Nanobody mutations against a Hyphomicrobiales helix-turn-helix protein

The target is a helix-turn-helix protein from Hyphomicrobiales, possibly one domain of it.

Target sequence: MTGRDFSLLAAQIRAARGLLGWSQDYLAKGCKMHRSTLADLEGGKREPHEATLSVLMNELAAAGIQFTETGVQFRKWPPKTYVPSGVKSKK

Starting nanobody, numbered sequentially along the chain: EVQLVESGGGLVQPGGSLTLSCAASGFTFSNYAMAWYRQAPGKKRELVAFIFPGGYTSYMDSVKGRFTISRDNAKNSVYLQMNSLRAEDTAVYYCAAIDYAEGRTSWGQGTLVTVSS

All structures and binding effects described here are computed predictions, and none has been measured.

1. The first mutation is S30M, in CDR1 of the binder, where the serine only grazes target E69. Predicted binding is weaker than for the starting design, which remains the baseline. The mutant cannot be placed reliably on the target, so there are no new contacts to explain the loss.

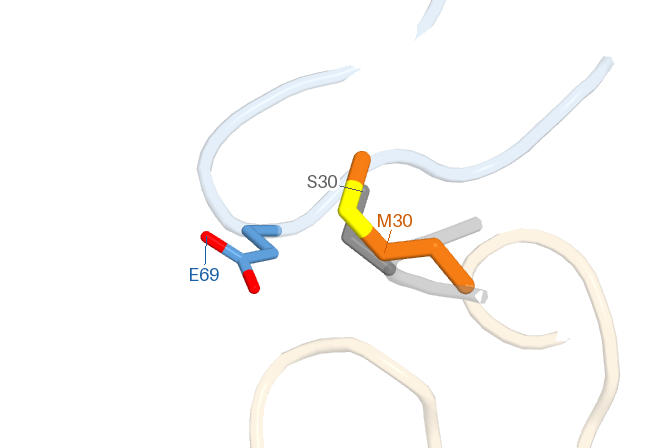
Binder mutation S30M near target E69, with the old side chain in gray, the new one in orange and the target in blue. The close-ups each come from a single predicted structure, whose polar contacts are dashed; the text goes by what most predictions agree on, which may be fewer bonds.

2. Y56H in CDR2 is paired with Y100E in CDR3. Binder Y56 lies against target F6, L9, E47, P48 and L53, and hydrogen bonds to E47 and the P48 backbone; binder Y100 rests on target M57. Computed binding goes down sharply, and no dependable complex emerges. Smaller, more polar side chains probably cover these largely nonpolar surfaces poorly, though either mutation could be responsible.

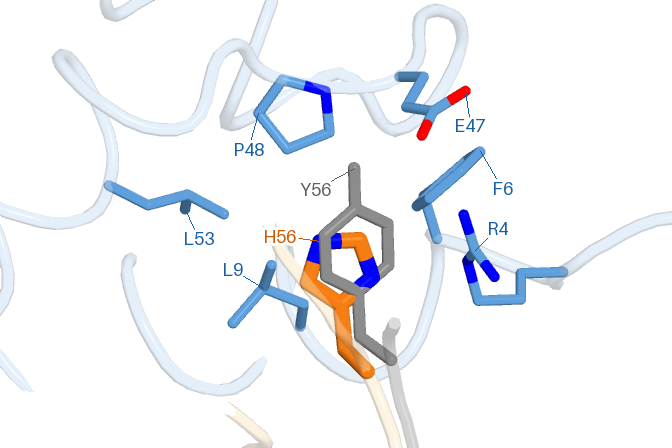
Y56H among target R4, F6, L9, E47, P48 and L53.

3. S30R puts arginine in place of the CDR1 serine at the edge of target E69. Predicted affinity is essentially unchanged, and the mutation is not kept. The arginine forms a salt bridge with E69, binder P53 meets target T68 and binder N73 hydrogen bonds to target E69, while binder F52 loses target F67. A peripheral charge pair may gain little over leaving both charges in water.

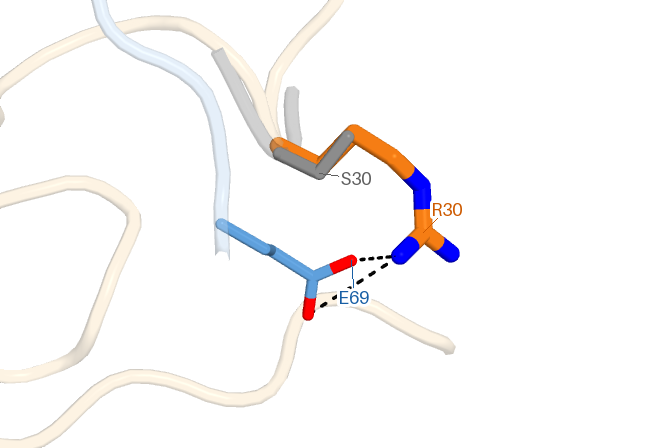
S30R beside target E69.

4. F52L changes a CDR2 phenylalanine that touches target L9, M57 and F67. The mutant comes out far ahead in the prediction and becomes the baseline. Of those partners the leucine keeps only M57, but contacts appear elsewhere: binder P53 with target T68, binder S58 with target E50, and a hydrogen bond from binder framework residue N73 to target E69. The smaller hydrophobic side chain plausibly lets the surrounding binder surface settle more closely.

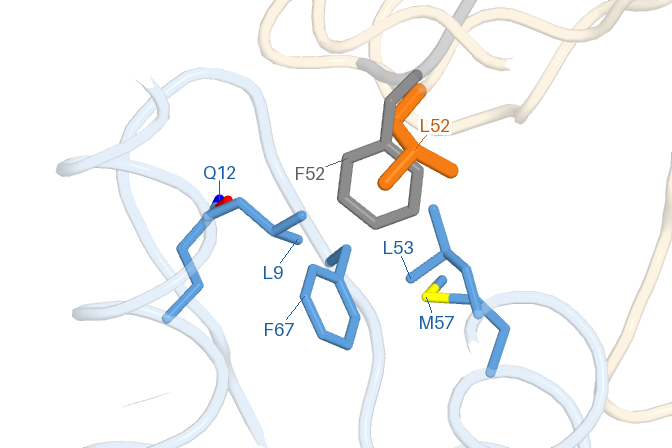
F52L with target L9, Q12, L53, M57 and F67.

5. T105E adds a negative charge at a CDR3 position that has no lasting contact with the target. Computed binding stays about level, and the baseline keeps its threonine. The glutamate finds no partner either, which probably explains the indifference. Binder Y56 gains a hydrogen bond to target R4, without evident benefit.

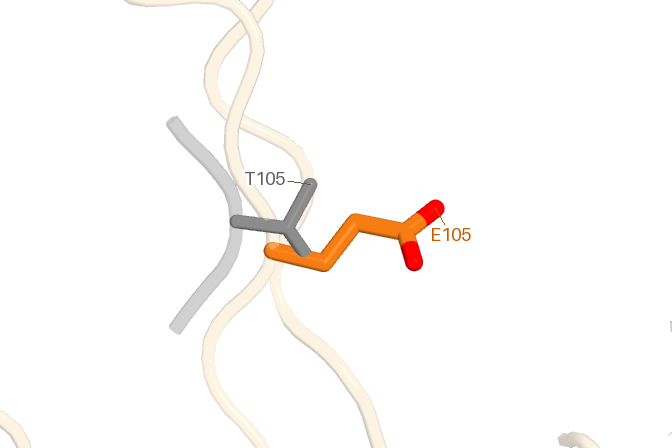
T105E, with no target residue near enough to draw.

6. Y56F removes the hydroxyl from the CDR2 tyrosine, which in this baseline contacts target F6, L9, E47 and L53 and hydrogen bonds to E47. Predicted affinity is lower. The phenylalanine keeps that packing and adds target P48, but the hydrogen bond is gone, and binder Y100 loses target A61. The hydroxyl's bond to the carboxylate seems to supply something that ring packing cannot replace.

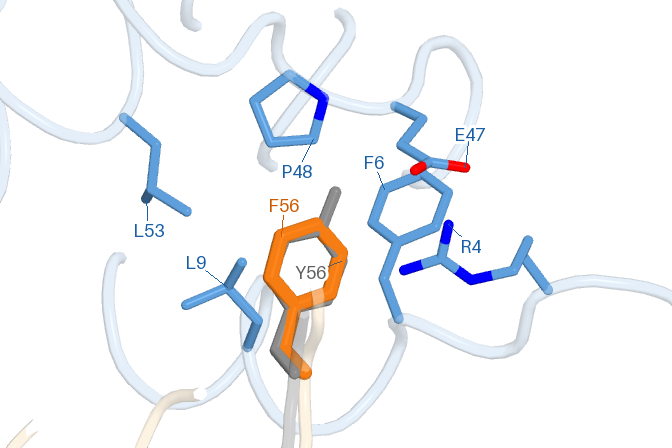
Y56F surrounded by target R4, F6, L9, E47, P48 and L53.

7. G54V and Y59V place two valines in CDR2. Binder G54 makes only glancing contact with target L8, T68 and E69, as binder Y59 does with target E50. Predicted binding is much weaker, and the binder has no well-defined position on the target. A branched side chain may crowd the space beside the glycine, or the tyrosine may support the binder's own structure; this pair cannot distinguish the two.

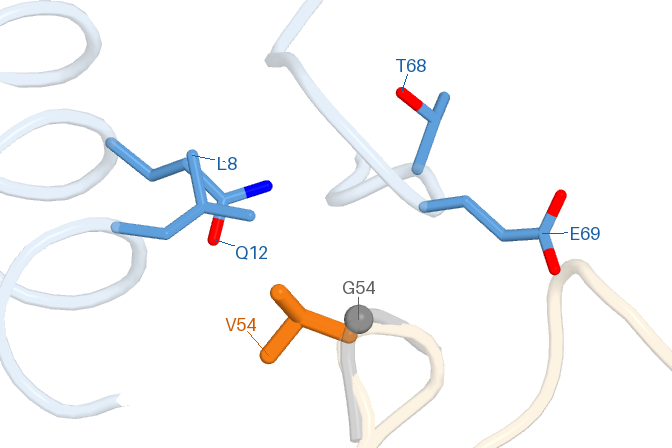
G54V near target L8, Q12, T68 and E69.

8. N31F in CDR1 comes with S58V in CDR2. Binder N31 touches target Q66, and binder S58 touches target E50. Computed binding goes up, and both mutations join F52L in the baseline. Binder F31 spreads across target Q66 and T68, with a backbone hydrogen bond to Q66, while the valine stays against target E50. Binder L52 also reaches target L53 and binder Y56 hydrogen bonds to target R4, though binder Y100 leaves target A61. Broader packing is a likely reason, but neither mutation can take the credit alone.

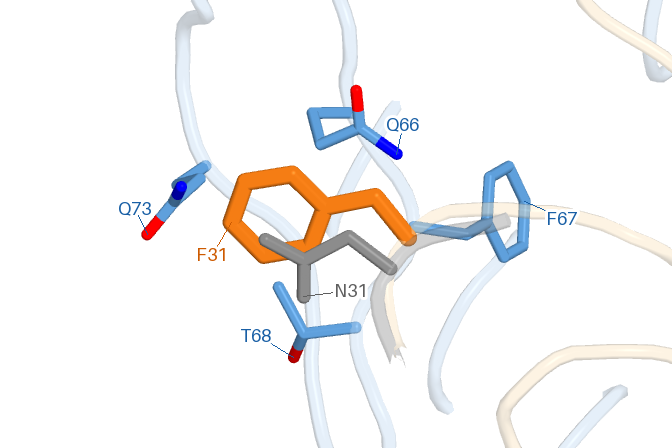
N31F with target Q66, F67, T68 and Q73.

9. Y100M replaces the CDR3 tyrosine that lies over target M57 and N58. In the prediction this mutant falls far behind the baseline. No trustworthy binding geometry is found. Since methionine is also hydrophobic, the site may need the broad, rigid ring or its hydroxyl, which would also fit the loss with the pair containing Y100E.

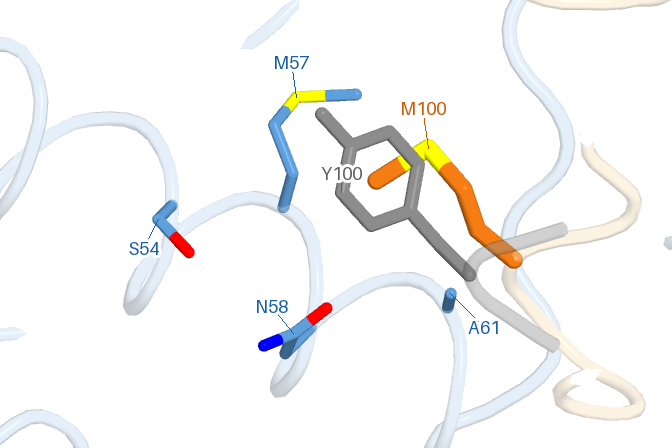
Y100M beside target S54, M57, N58 and A61.

10. F31N restores the original CDR1 asparagine, and P53L changes the CDR2 proline. Binder F31 covers target Q66 and T68 and bonds to Q66 through its backbone; binder P53 sits against target F67 and T68. Predicted affinity is much lower, and the arrangement of the complex is uncertain. Earlier baselines dock with N31, so suspicion falls on losing the proline, whose ring may hold the loop in shape, although the pair does not isolate it.

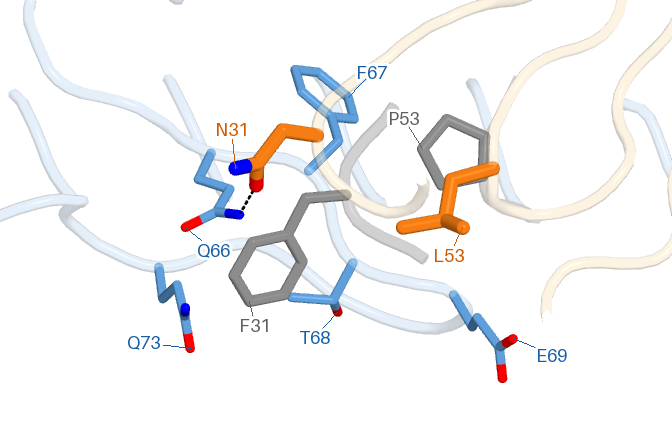
F31N and P53L with target Q66, F67, T68, E69 and Q73.

11. F31Y adds a hydroxyl to the CDR1 ring resting on target Q66 and T68. The prediction shows no appreciable change, so F31 stays. Tyrosine makes the same contacts, including the backbone hydrogen bond to target Q66. The ring appears to do the packing in both cases, and the hydroxyl gains no partner on the target.

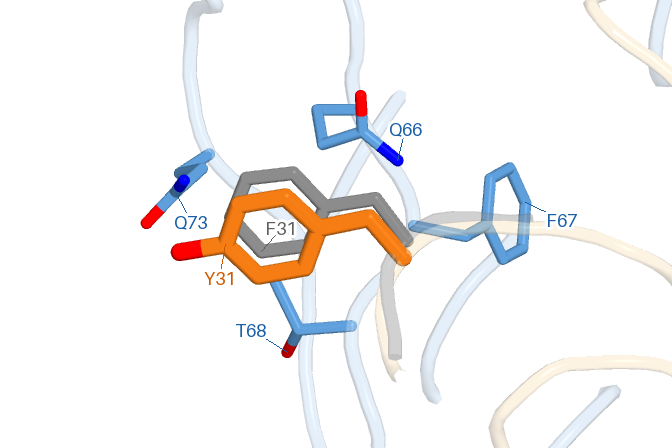
F31Y next to target Q66, F67, T68 and Q73.

12. G54K and T57L both alter CDR2. Binder G54 skims target L8, T68 and E69, while binder T57 hydrogen bonds to target R4 through both backbone and side chain. Computed binding goes down steeply. The binder adopts a different pose, with the lysine against target E69 and the leucine holding no steady contact. Leucine lacks the threonine's hydroxyl and lysine needs much more room than glycine, so either could unseat the loop.

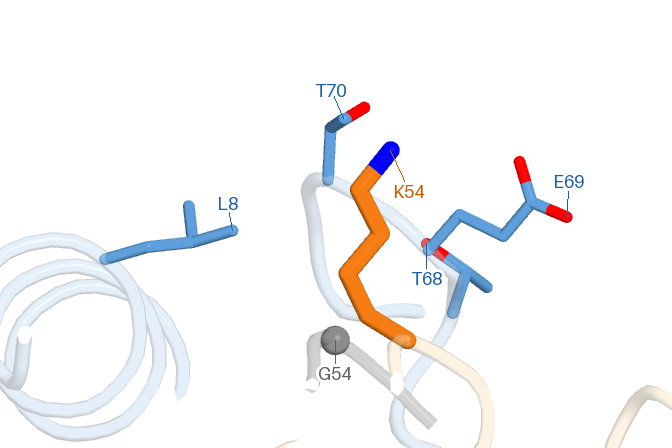
G54K near target L8, T68, E69 and T70.

13. F31E is combined with T57W, replacing the CDR1 ring on target Q66 and T68 and the CDR2 threonine bonded to target R4. The pair comes out behind in the prediction. Backbone hydrogen bonds survive at both positions. However, the glutamate touches target Q66 without T68, and the tryptophan leans on target R4 in place of the side-chain hydrogen bond. Either lost interaction could account for the decline.

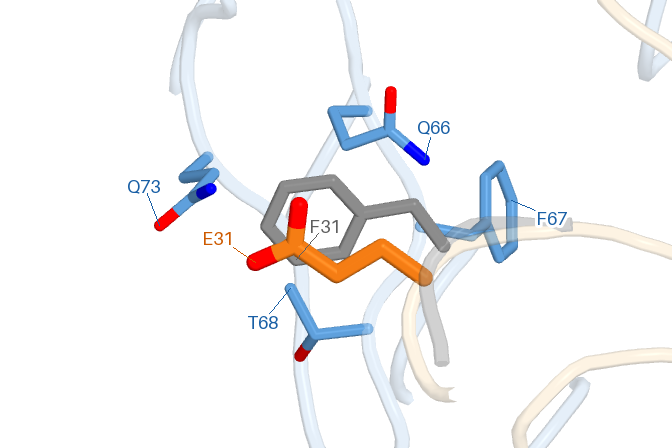
F31E with target Q66, F67, T68 and Q73.

14. L52F and Y56N are made together in CDR2. Binder L52 touches target L53 and M57; binder Y56 nestles among target R4, F6, L9, E47, P48 and L53, hydrogen bonding to R4 and E47. Predicted binding is far weaker, with no reliable docking. Asparagine is probably too short and polar to fill the tyrosine's site, and L52F undoes a mutation that helped on its own, so both may contribute.

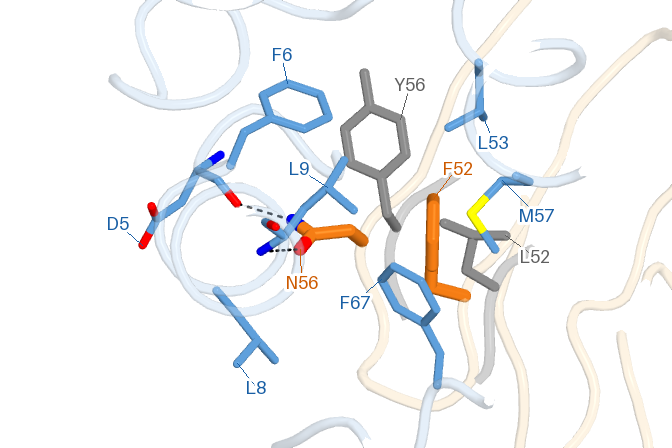
Y56N and L52F among target F6, L8, L9, L53, M57 and F67.

15. F31T shrinks the CDR1 residue on target Q66 and T68, while P53Y enlarges the CDR2 residue on target F67 and T68. The result is a much lower predicted affinity. The threonine touches target Q66 without the backbone hydrogen bond, and the new tyrosine only brushes target T68 and E69. Binder Y56 also loses its hydrogen bond to target R4 and its packing with R4 and E47, suggesting that the disturbance spreads along CDR2.

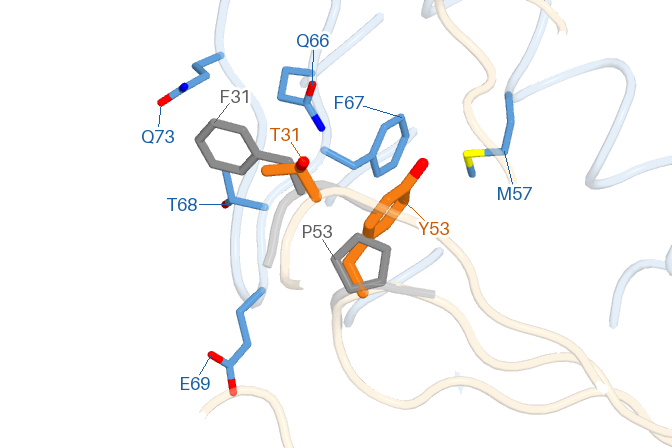
P53Y and F31T with target M57, Q66, F67, T68, E69 and Q73.

16. G103R introduces a long, positively charged side chain at a CDR3 glycine with no persistent target contact. Predicted binding is stronger, and the mutation is carried into the baseline. The arginine lies against target N58, which binder Y100 also touches. No salt bridge appears, so the benefit probably comes from extending the contact surface along this target helix.

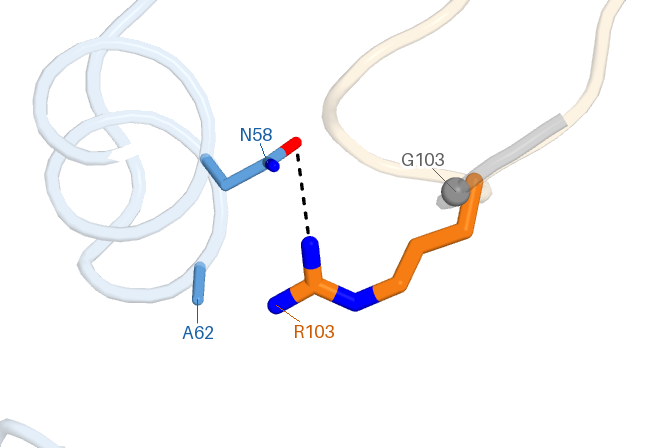
G103R beside target N58 and A62.

17. F31D in CDR1 accompanies L52F in CDR2. Binder F31 contacts target Q66 and T68, and binder L52 contacts target L53 and M57. Computed binding goes down by a wide margin. The aspartate holds target Q66 but not T68, while the phenylalanine touches target L9, M57 and F67. Binder Y100 gains target S54, but binder F50 loses target E50 and L53, and binder P53 loses target T68. This fits the idea that a ring at binder position 52 holds its neighbors off the target, though F31D may share the blame.

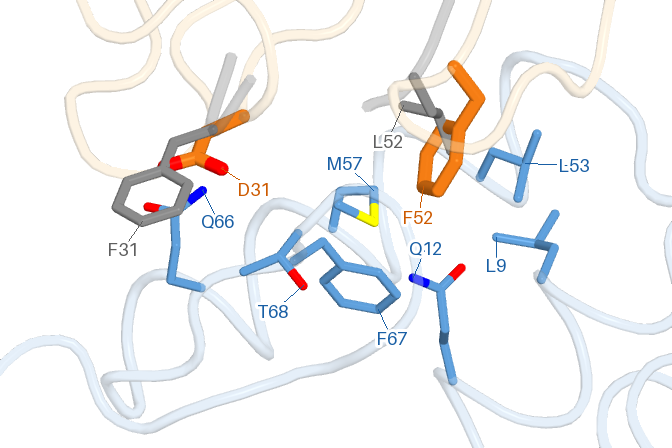
F31D and L52F with target L9, L53, M57, Q66, F67 and T68.

18. P53K exchanges the CDR2 proline against target F67 and T68 for a flexible, charged residue. Predicted affinity is lower than the baseline's. The binder shifts to another pose, where the lysine forms a salt bridge with target E47 and meets target E50 through packing and a backbone hydrogen bond. These interactions apparently do not make up for the fit that the proline supports.

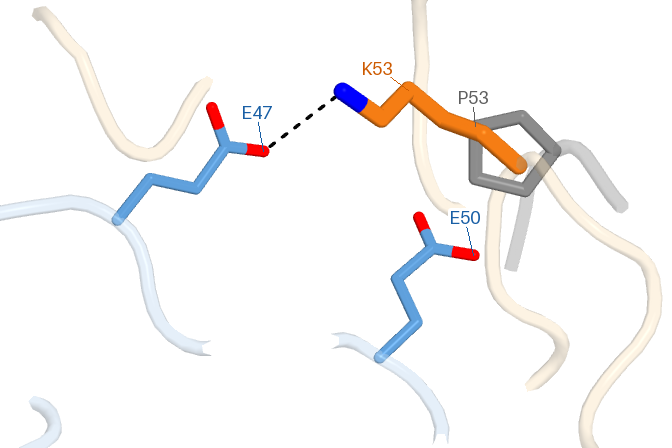
P53K with target E47 and E50, the old binder overlaid on the new pose.

19. P53R puts arginine at the same proline, again removing the ring that touches target F67 and T68. This mutant comes out far behind in the prediction and is not kept. Its placement is too uncertain to assign contacts. As with leucine, tyrosine and lysine here, the likely problem is a larger side chain combined with a less constrained backbone.

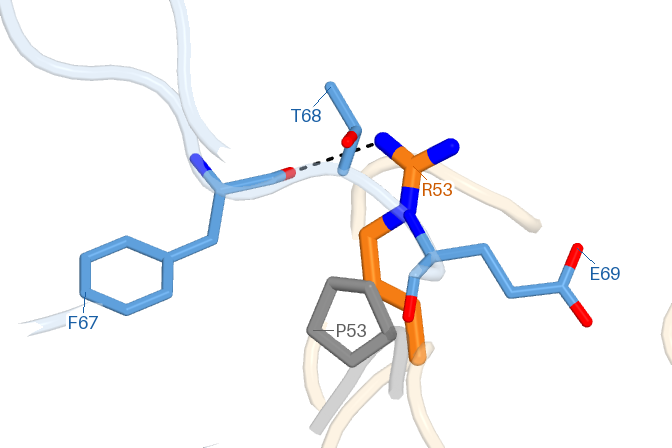
P53R near target F67, T68 and E69.

The best design overall is mutant 16, which carries N31F, F52L, S58V and G103R. Its predicted binding is far stronger than that of the starting nanobody, and its interface is modelled with confidence.

Final sequence: EVQLVESGGGLVQPGGSLTLSCAASGFTFSFYAMAWYRQAPGKKRELVAFILPGGYTVYMDSVKGRFTISRDNAKNSVYLQMNSLRAEDTAVYYCAAIDYAERRTSWGQGTLVTVSS

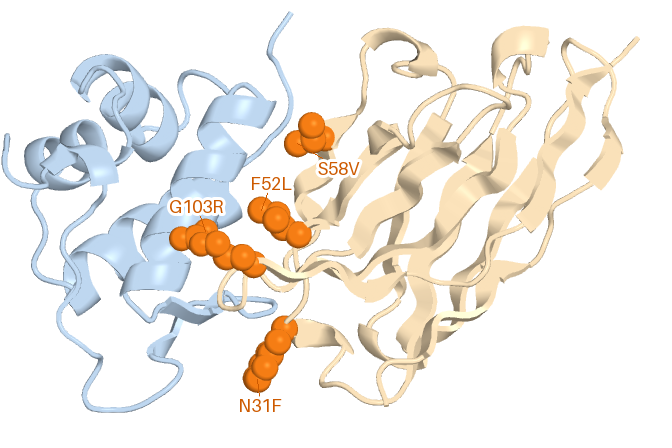
The whole final complex, with the target in pale blue, the binder in pale orange and side chains that differ from the start as orange spheres.

Against this target, the predictions favor an interface centered on the binder's CDR2. Position 56 calls for tyrosine, with its ring against target F6, L9 and L53 and hydrogen bonds to target R4 and E47. Position 52 does better with leucine than phenylalanine against target M57, apparently leaving room for its neighbors to engage. Proline is favored at 53, against target F67 and T68. Binder G54 and T57, the latter bonded to target R4, are worth keeping, though the evidence comes only from paired mutations. Binder F50 and V58 cover target E50, and binder N73 hydrogen bonds to target E69.

In the other binder loops, the predictions favor phenylalanine or tyrosine at 31 over target Q66 and T68, tyrosine at 100 over target M57 and N58, and arginine at 103 reaching target N58. They argue against replacing binder Y56 or Y100, even with another hydrophobic residue, and against adding bulk at binder positions 52 to 54. A new salt bridge is not sufficient reason to accept a mutation: predicted binding improves here when added contacts leave the existing ones largely in place.